Engineer: The target is the core-binding domain of tyrosine recombinase XerC from Bifidobacterium longum subsp. infantis: TQFDGDIDSFVSYLKSNRGLSANTLKAYRADLTACLHLFELRGVTDLNEITLDDLRSWMAVESRDHARSSMARKTVAVRGFFAWAY

The starting design is a 75-residue minibinder: SKEERREEPREMGEELFDAAATLIIESIEEDLDRLSKSSDGKERKRLIDDIKDLLGYMKELILSDPRWKAKEAAQ

Here is the predicted structure of the unmutated complex.
């Protein structure tokens, strides 16, 4: 979607700077794509529009359908992305 | 307005850090408990692999922390 370029850049950054495995990077890419797509469906067009309440809502929704360890990975990926982007 | 935007991203990062760290620790505790009760070799291997993955997530959480980045820049 419209944030795929940002996701690609972040994943490339992690590969080059953190040495994460291909499997971990693939999972992070999927996690970020799903998260940002959810925000796109809510009308977000710029990363700066995403608020703390948006992220709290995302965590609540995802926690309903995913094991705790999967949520841990997703939350780390999302935090890393926003920390990198800001 | 830049200052206001920087404050919100910092607050977002701190809350996500706390949530992620909590999820990681609780997941490892659950996996260790199940591991201590399991005699199934396949299950034991899966649990060990999951714990290793969770420790990797914790490493990423720390390395992405602004405090860590500031220390790297100073070196």
């Amino acid at each position: 979607t419209q944030f795929d370029g940002d996701i690609d850049s972040f994943v490339s950054y992690l590969k080059s700077n953190r040495g994460l495995s291909a499997n971990t990077l693939k999972a992070y890419r999927a996690d970020l794509t799903a998260c940002l797509h959810l925000f796109e469906l809510r009308g977000v067009t710029d990363l700066n529009e995403i608020t703390l309440d948006d992220l709290r809502s995302w965590m609540a929704v995802e926690s309903r359908d995913h094991a705790r360890s999967s949520m841990a990975r997703k939350t780390v990926a999302v935090r890393g992305f926003f920390a990198w982007a800001y | 307005s830049k200052e206001e935007r920087r404050e919100e991203p910092r607050e977002m990062g701190e809350e996500l850090f706390d949530a992620a760290a909590t999820l990681i620790i609780e997941s490892i505790e659950e996996d260790l408990d199940r591991l201590s009760k399991s005699s199934d070799g396949k299950e034991r291997k899966r649990l060990i692999d999951d714990i290793k993955d969770l420790l990797g997530y914790m490493k990423e959480l720390i390395l992405s922390d602004p405090r860590w980045k500031a220390k790297e820049a100073a070196q």

What does the site look like?

Analyst: It is mostly helical. Binder helix 1 lays Met12 and Leu16 against a largely nonpolar patch formed by target Leu52, Leu55, Met59, Thr75 and Phe82, then runs on to target Arg68. Helix 2 reaches target Arg18, Arg73 and Val76, and both helices meet target Arg79. All structures and binding effects here are computed, not measured.

Engineer: What happens with Gly13→Leu + Asp31→Arg + Arg67→Glu in the binder?

Analyst: This design scores above the start and becomes the incumbent. In helix 1, Leu13 keeps glycine's backbone hydrogen bond to target Arg79 and adds packing against target Arg79, Phe82 and Ala83. Position 31 gains a hydrogen bond to target Ser69, while 67, in helix 2, has no lasting contact either way. Leucine plausibly covers surface that glycine leaves bare, but the three edits share the credit.

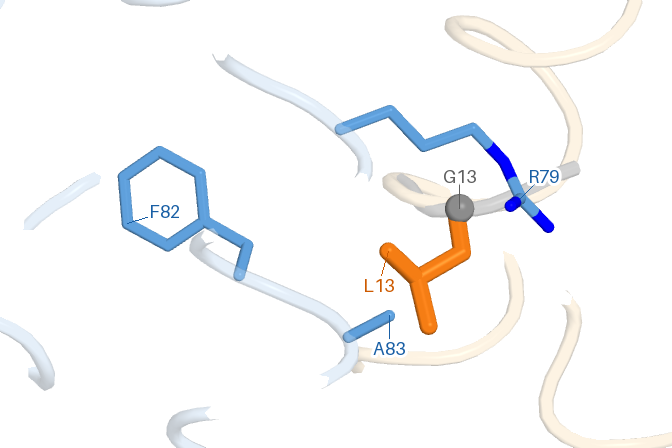
Gly13→Leu beside target Arg79, Phe82 and Ala83, with the old residue gray, the new one orange and target residues blue. The close-ups each come from a single predicted structure, whose polar contacts are dashed; only those that persist from model to model count as bonds in the text.

Engineer: And Leu16→Arg + Ser64→Ala?

Analyst: The pair is computed to be strongly unfavorable. In the incumbent, Leu16 rests against target Met59, Thr75 and Arg79, and Ser64 in helix 2 hydrogen-bonds to that arginine. The variant cannot be placed reliably, so its contacts are unknown. Burying a positive charge beside another is a likely cost, though the loss of serine's hydroxyl may contribute.

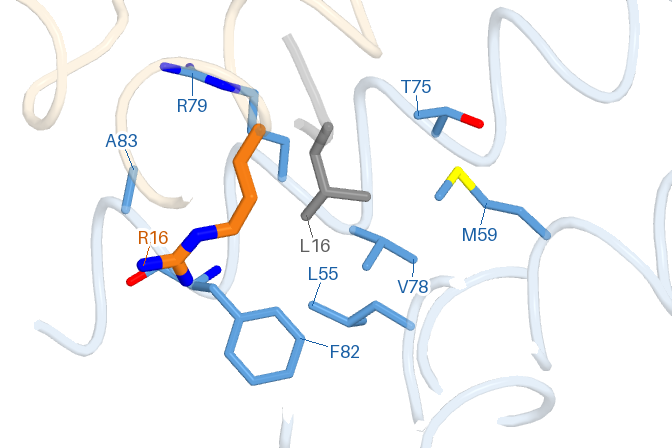
Leu16→Arg laid onto the earlier pose, among target Leu55, Met59, Thr75 and Arg79.

Engineer: How does Glu7→Asp + Leu23→Asp fare?

Analyst: It scores level with the incumbent, and as with any tie, the edits are not kept. Position 7 stays off the interface. Further along helix 1, Leu23 touches target Arg68, Met71 and Ala72. Aspartate loses the methionine but forms a salt bridge with the arginine, perhaps an even trade.

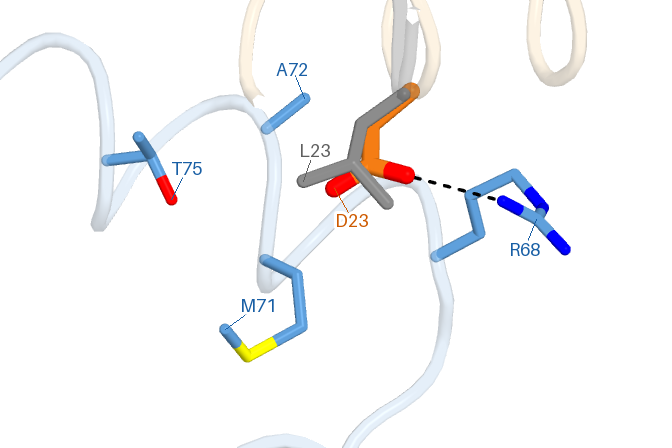
Leu23→Asp near target Arg68, Met71 and Ala72.

Engineer: What about Trp68→Tyr?

Analyst: It is computed to be neutral. Neither aromatic side chain holds a contact with the target from this helix 2 position in these models.

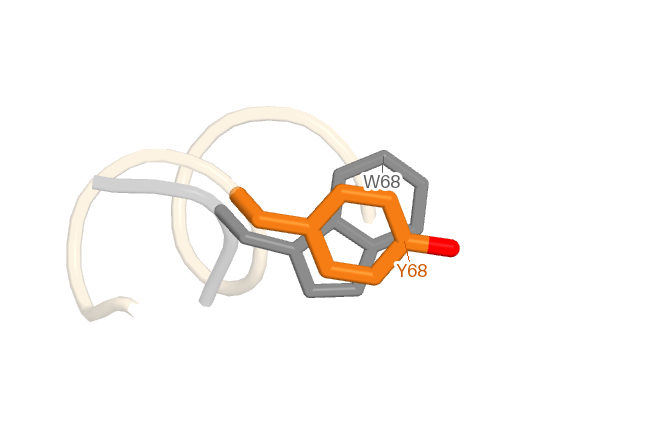
Trp68→Tyr, with no target residue close enough to draw.

Engineer: What does Arg6→Gln do?

Analyst: Little change is expected. Neither residue engages the target from this spot early in helix 1. Elsewhere, binder Lys69 no longer sits near the like charge of target Arg18, without evident benefit.

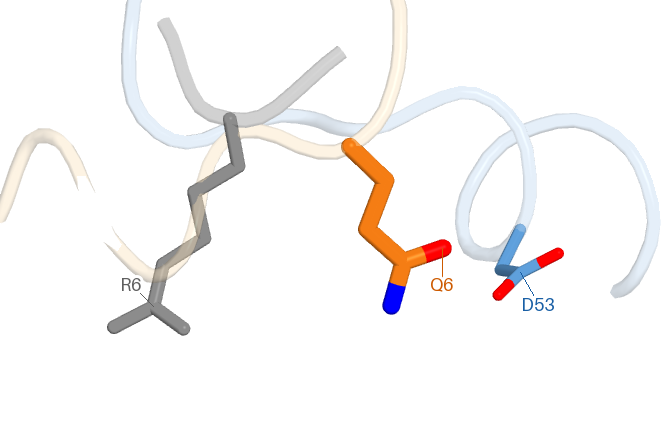
Arg6→Gln near target Asp53, with the old binder laid onto the new pose.

Engineer: And Ser64→Asp?

Analyst: The design scores about the same. Serine's hydrogen bond to target Arg79 gives way to a salt bridge with target Arg18 and contact with target Gly80. With two arginines in reach, one polar partnership seems able to replace another.

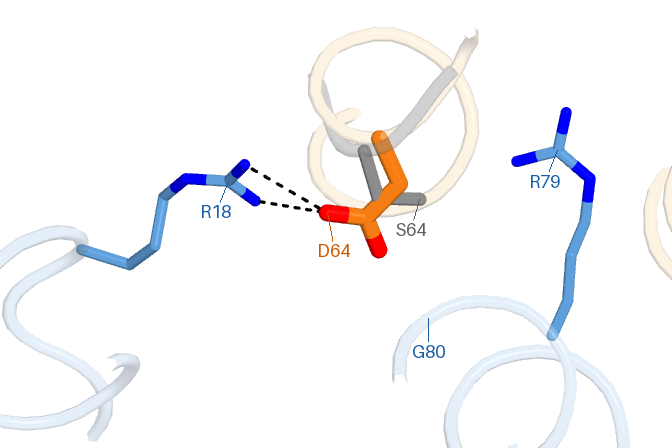
Ser64→Asp with target Arg18, Arg79 and Gly80.

Engineer: How about Tyr57→Phe?

Analyst: It is expected neither to help nor to hurt. The ring, in helix 2, still lies against target Arg73 and now also meets target Tyr28. The hydroxyl appears dispensable.

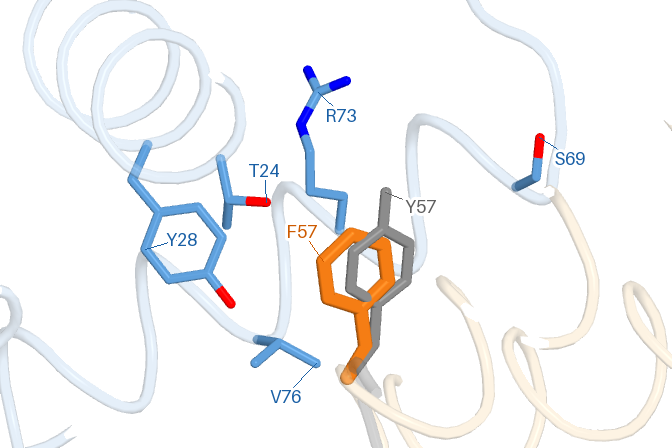
Tyr57→Phe near target Tyr28 and Arg73.

Engineer: What comes of Glu3→Ala + Phe17→Asp?

Analyst: This design scores below the incumbent. Position 3 is free of the target before and after. In helix 1, Asp17 keeps phenylalanine's contact with target Arg79 and adds a salt bridge, yet binder Leu13 loses its backbone hydrogen bond to that arginine and binder Leu61 leaves target Val76. A broad ring may support the surrounding interface better than a complementary charge does.

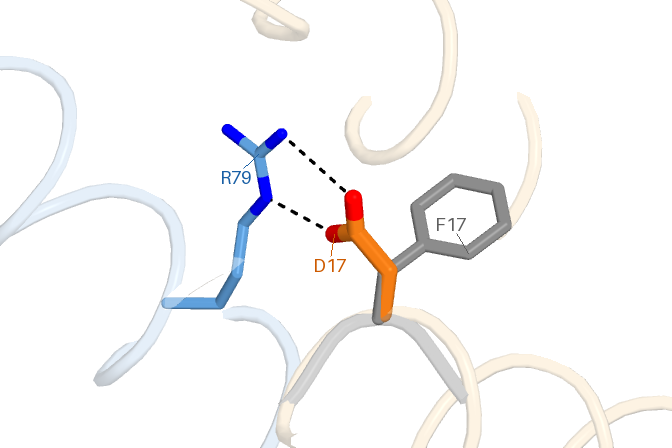
Phe17→Asp beside target Arg79.

Engineer: And Glu3→Leu + Asp65→Thr?

Analyst: Together they are computed to be neutral. Leu3 reaches target Asn48, where glutamate has no partner, while position 65 in helix 2 exchanges its salt bridge with target Arg79 for a hydrogen bond. Binder Glu67 picks up target Tyr13 and Arg18, and binder Met12 shifts from target Leu52 to Phe82. Gains and losses may cancel.

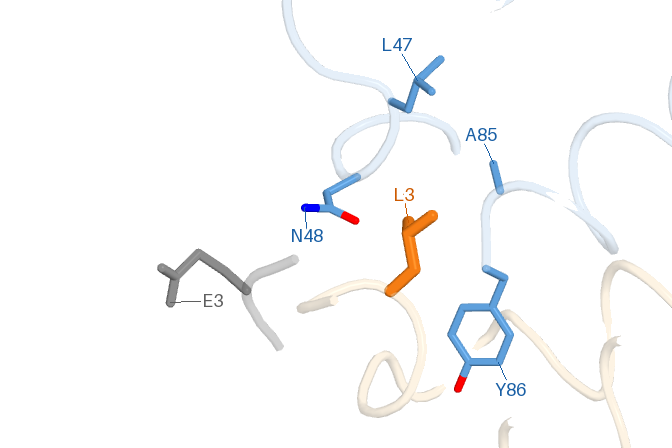
Glu3→Leu near target Leu47, Asn48 and Tyr86, with the old binder laid onto the new pose.

Engineer: How does Leu13→Tyr compare?

Analyst: It scores on a par with the incumbent. Tyrosine covers target Arg79, Phe82 and Ala83 as leucine does, and adds a hydrogen bond to the Phe82 backbone. Target Arg79 also swaps a hydrogen bond with binder Ser64 for one with the backbone of binder Leu61. Either bulky side chain seems to serve.

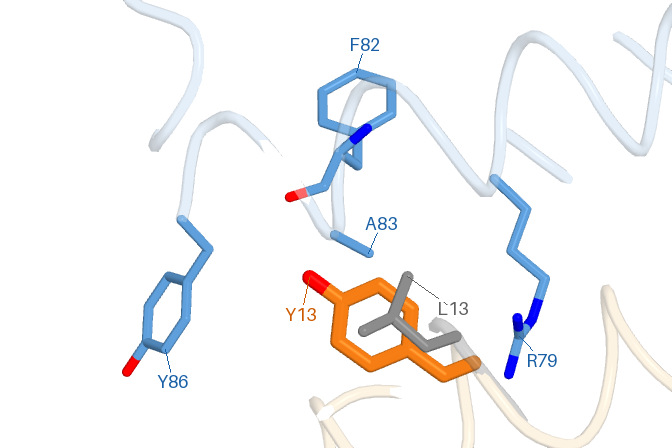
Leu13→Tyr against target Arg79, Phe82 and Ala83.

Engineer: What about Tyr57→Glu + Glu60→Ala?

Analyst: These helix 2 edits are expected to hurt. Glu57 stays against target Arg73 and hydrogen-bonds to target Tyr28. Ala60, however, gives up the salt bridge with target Arg18 and the packing there and on target Leu20, and only grazes target Tyr28 and Val76. Losing that acid is a plausible cause, but so is losing the ring, and binder Leu54 also parts from target Ser69.

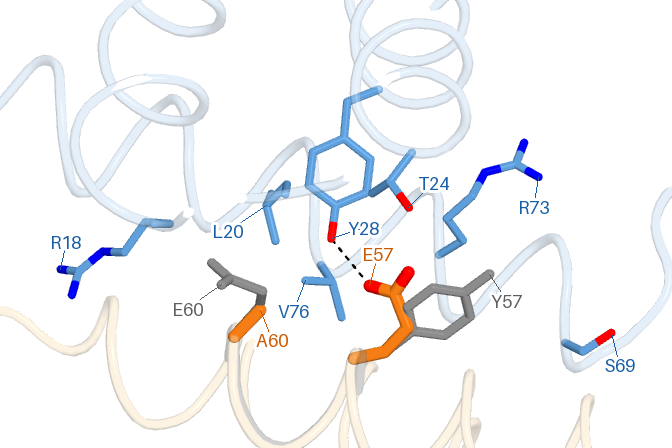
Tyr57→Glu + Glu60→Ala among target Arg18, Leu20, Tyr28 and Arg73.

Engineer: And Pro9→Ile?

Analyst: The edit is computed to be favorable and joins the incumbent. Proline has no persistent contact in the preceding incumbent, whereas isoleucine leans on target Tyr86. One turn away, binder Arg5 gains hydrogen bonds to target Asn48 and the backbone of target Ile50. Replacing proline also restores a backbone NH, which may steady this end of helix 1.

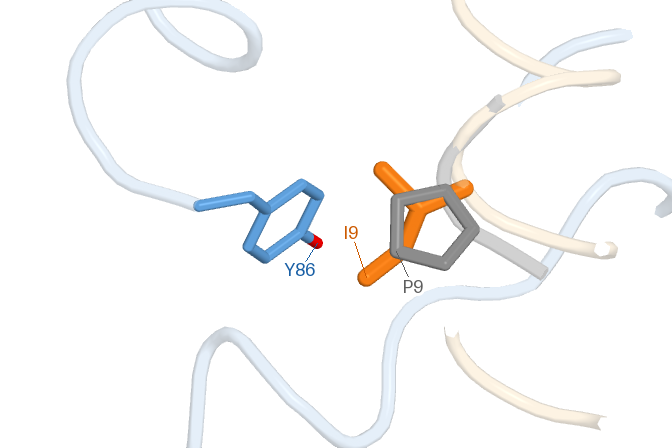
Pro9→Ile beside target Tyr86.

Engineer: What does Leu16→Met + Glu60→Asp do?

Analyst: No real change is predicted. Methionine keeps leucine's contacts with target Leu55, Met59, Thr75 and Arg79 and adds Val78, although binder Met12 and Glu15 lose some packing. The shorter Asp60 leaves target Arg18, stays on target Leu20 and hydrogen-bonds to target Tyr28. That salt bridge therefore looks replaceable.

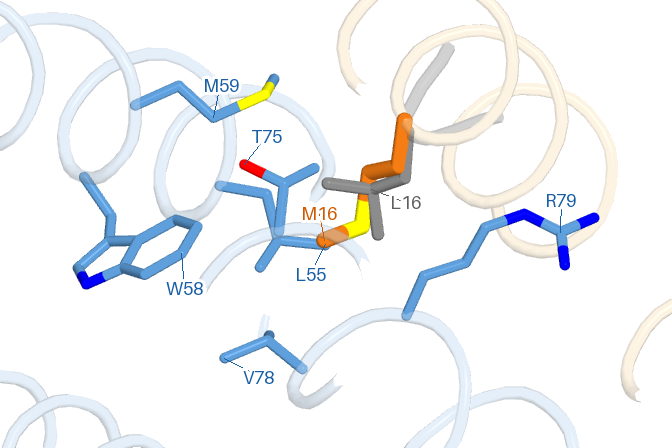
Leu16→Met among target Leu55, Met59, Thr75, Val78 and Arg79.

Engineer: How does Glu8→Trp + Leu13→Gln + Ser27→Tyr fare?

Analyst: It scores far below the incumbent. All three lie in helix 1. Trp8 spreads over target Ile50, Thr51, Leu52 and Tyr86 but loses glutamate's hydrogen bond to the Leu52 backbone, and binder Arg5 loses its bonds to the target backbone. Gln13 adds a hydrogen bond to target Arg79 but packs only against target Ala83. Tyr27 moves serine's hydrogen bond from the backbone of target Ser69 to that of Arg68. Thinner packing at 13 and a disturbed Arg5 are plausible causes, though neither is isolated.

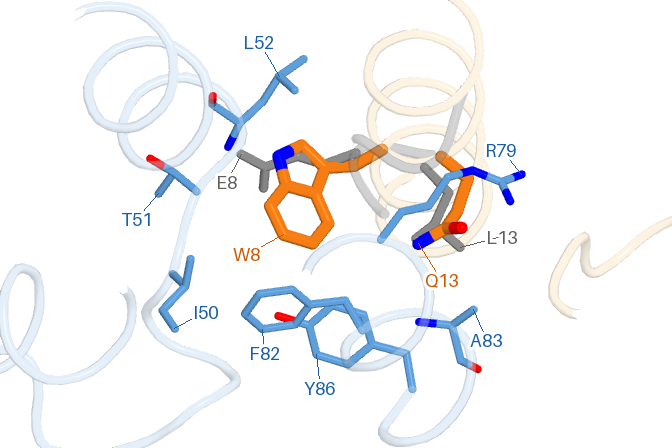
Glu8→Trp + Leu13→Gln near target Thr51, Leu52, Arg79, Phe82 and Tyr86.

Engineer: And Leu23→Phe?

Analyst: It is computed to make little difference. The ring retains target Arg68, Met71 and Ala72 and reaches Thr75. Meanwhile binder Leu16 lets go of target Thr75 and Met59, and binder Ala19 takes up the latter. Packing seems to be redistributed more than increased.

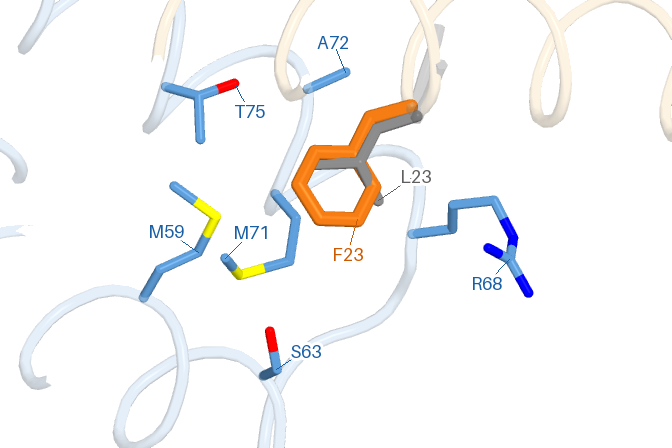
Leu23→Phe with target Arg68, Met71, Ala72 and Thr75.

Engineer: What about Arg5→Ile + Phe17→Pro?

Analyst: The pair is expected to hurt badly, and no trustworthy complex emerges. Isoleucine cannot supply arginine's hydrogen bonds to target Asn48, Ile50 and Tyr86. Proline takes the aromatic ring away from target Arg79 and may kink the middle of helix 1. Either could be responsible.

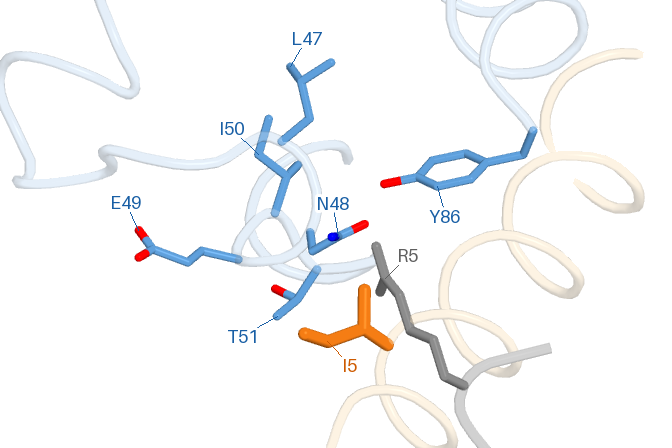
Arg5→Ile near target Asn48, Ile50 and Tyr86.

Engineer: How about Phe17→Tyr + Glu26→Gln + Ser64→Gln?

Analyst: This design scores level with the incumbent. Tyr17 keeps a ring on target Arg79. Gln26, in helix 1, turns a salt bridge with target Arg68 into a hydrogen bond. Gln64 still bonds to target Arg79 and also reaches the backbone of target Val76 and Gly80. Each position retains its partner, which may explain the tolerance.

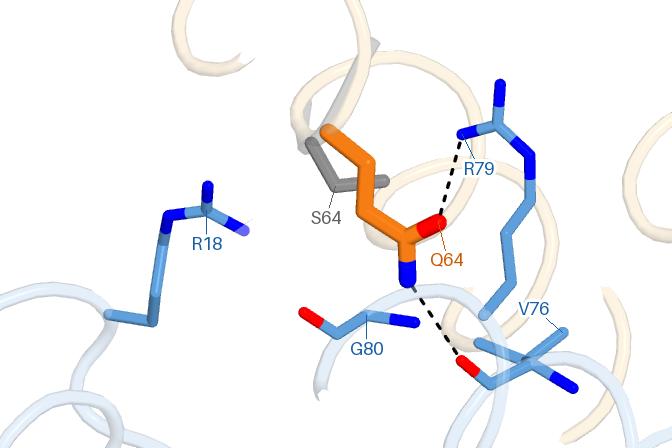
Ser64→Gln among target Val76, Arg79 and Gly80.

Engineer: And Phe17→Thr + Ile24→Met?

Analyst: The combination is computed to be unfavorable. Threonine replaces the ring's packing on target Arg79 with a hydrogen bond. Met24, also in helix 1, settles on target Val76, which isoleucine only brushes. Binder Leu13 loses its backbone bond to target Arg79, and binder Leu61 and Leu63 come away from target Val76 and Arg18. The resemblance to the Asp17 design points toward the missing ring, without clearing Met24.

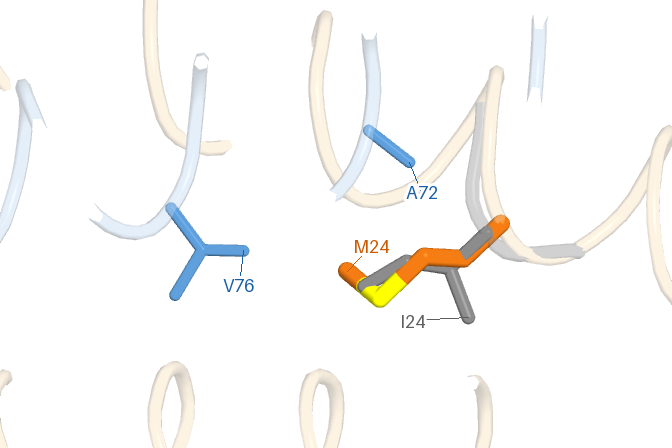
Ile24→Met beside target Ala72 and Val76.

Engineer: What comes of Leu63→Ile + Pro66→Ile?

Analyst: These helix 2 edits are expected to help, and both are kept. Ile63 lies against target Arg18 as leucine does, and position 66 has no stable contact in either form, so local contacts do not explain the gain. Elsewhere, binder Lys71 gains hydrogen bonds to the backbone of target Ala83 and Tyr86, while binder Leu61 leaves target Val76. Removing proline may make the helix more regular, but the edits are not separated.

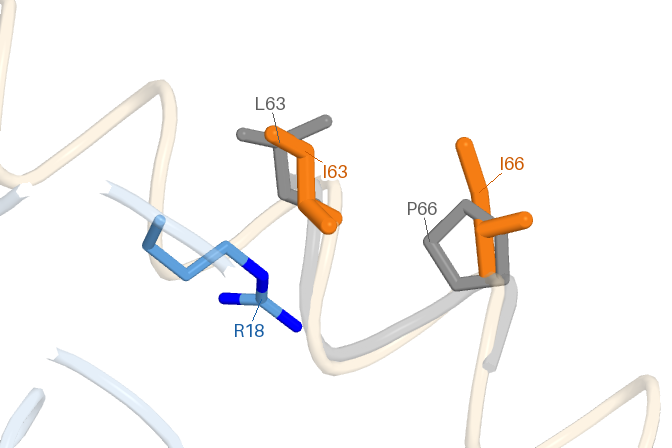
Leu63→Ile + Pro66→Ile with target Arg18.

Engineer: Which design is best overall?

Analyst: That one, which scores far above the start and has a confidently predicted interface. It carries Pro9→Ile + Gly13→Leu + Asp31→Arg + Leu63→Ile + Pro66→Ile + Arg67→Glu.

Its sequence is: SKEERREEIREMLEELFDAAATLIIESIEERLDRLSKSSDGKERKRLIDDIKDLLGYMKELIISDIEWKAKEAAQ

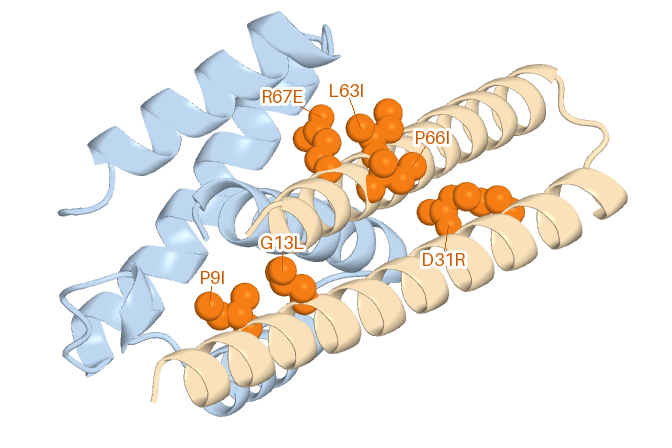
The final complex, with the target pale blue, the binder pale orange and side chains that differ from the start as orange spheres.

Engineer: So what does this target want from a binder?

Analyst: The predictions favor a nonpolar face on helix 1: Ile9 against target Tyr86, Met12 on target Leu52 and Leu55, leucine or tyrosine at 13 over target Phe82 and Ala83, and leucine or methionine at 16. They also favor an aromatic ring at 17 against target Arg79. Only Ile9 is shown to help by itself.

Polar contacts surround that face. Binder Arg5 bonds around target Asn48, binder Glu26 and Glu30 pair with target Arg68, binder Glu60 and Glu67 with target Arg18, and binder Ser64 and Asp65 with target Arg79. Binder position 23 tolerates aspartate or phenylalanine, 57 takes tyrosine or phenylalanine, and 64 accepts several polar residues.

The warnings all come from combined edits, so they are tentative. The predictions disfavor arginine at 16, aspartate, threonine or proline at 17, and dropping both the ring at 57 and the acid at 60. Glutamine at 13, large rings at 8 and 27, and removing Arg5 are also suspect. On this arginine-rich site, the favored designs keep their central packing and place complementary charges around it.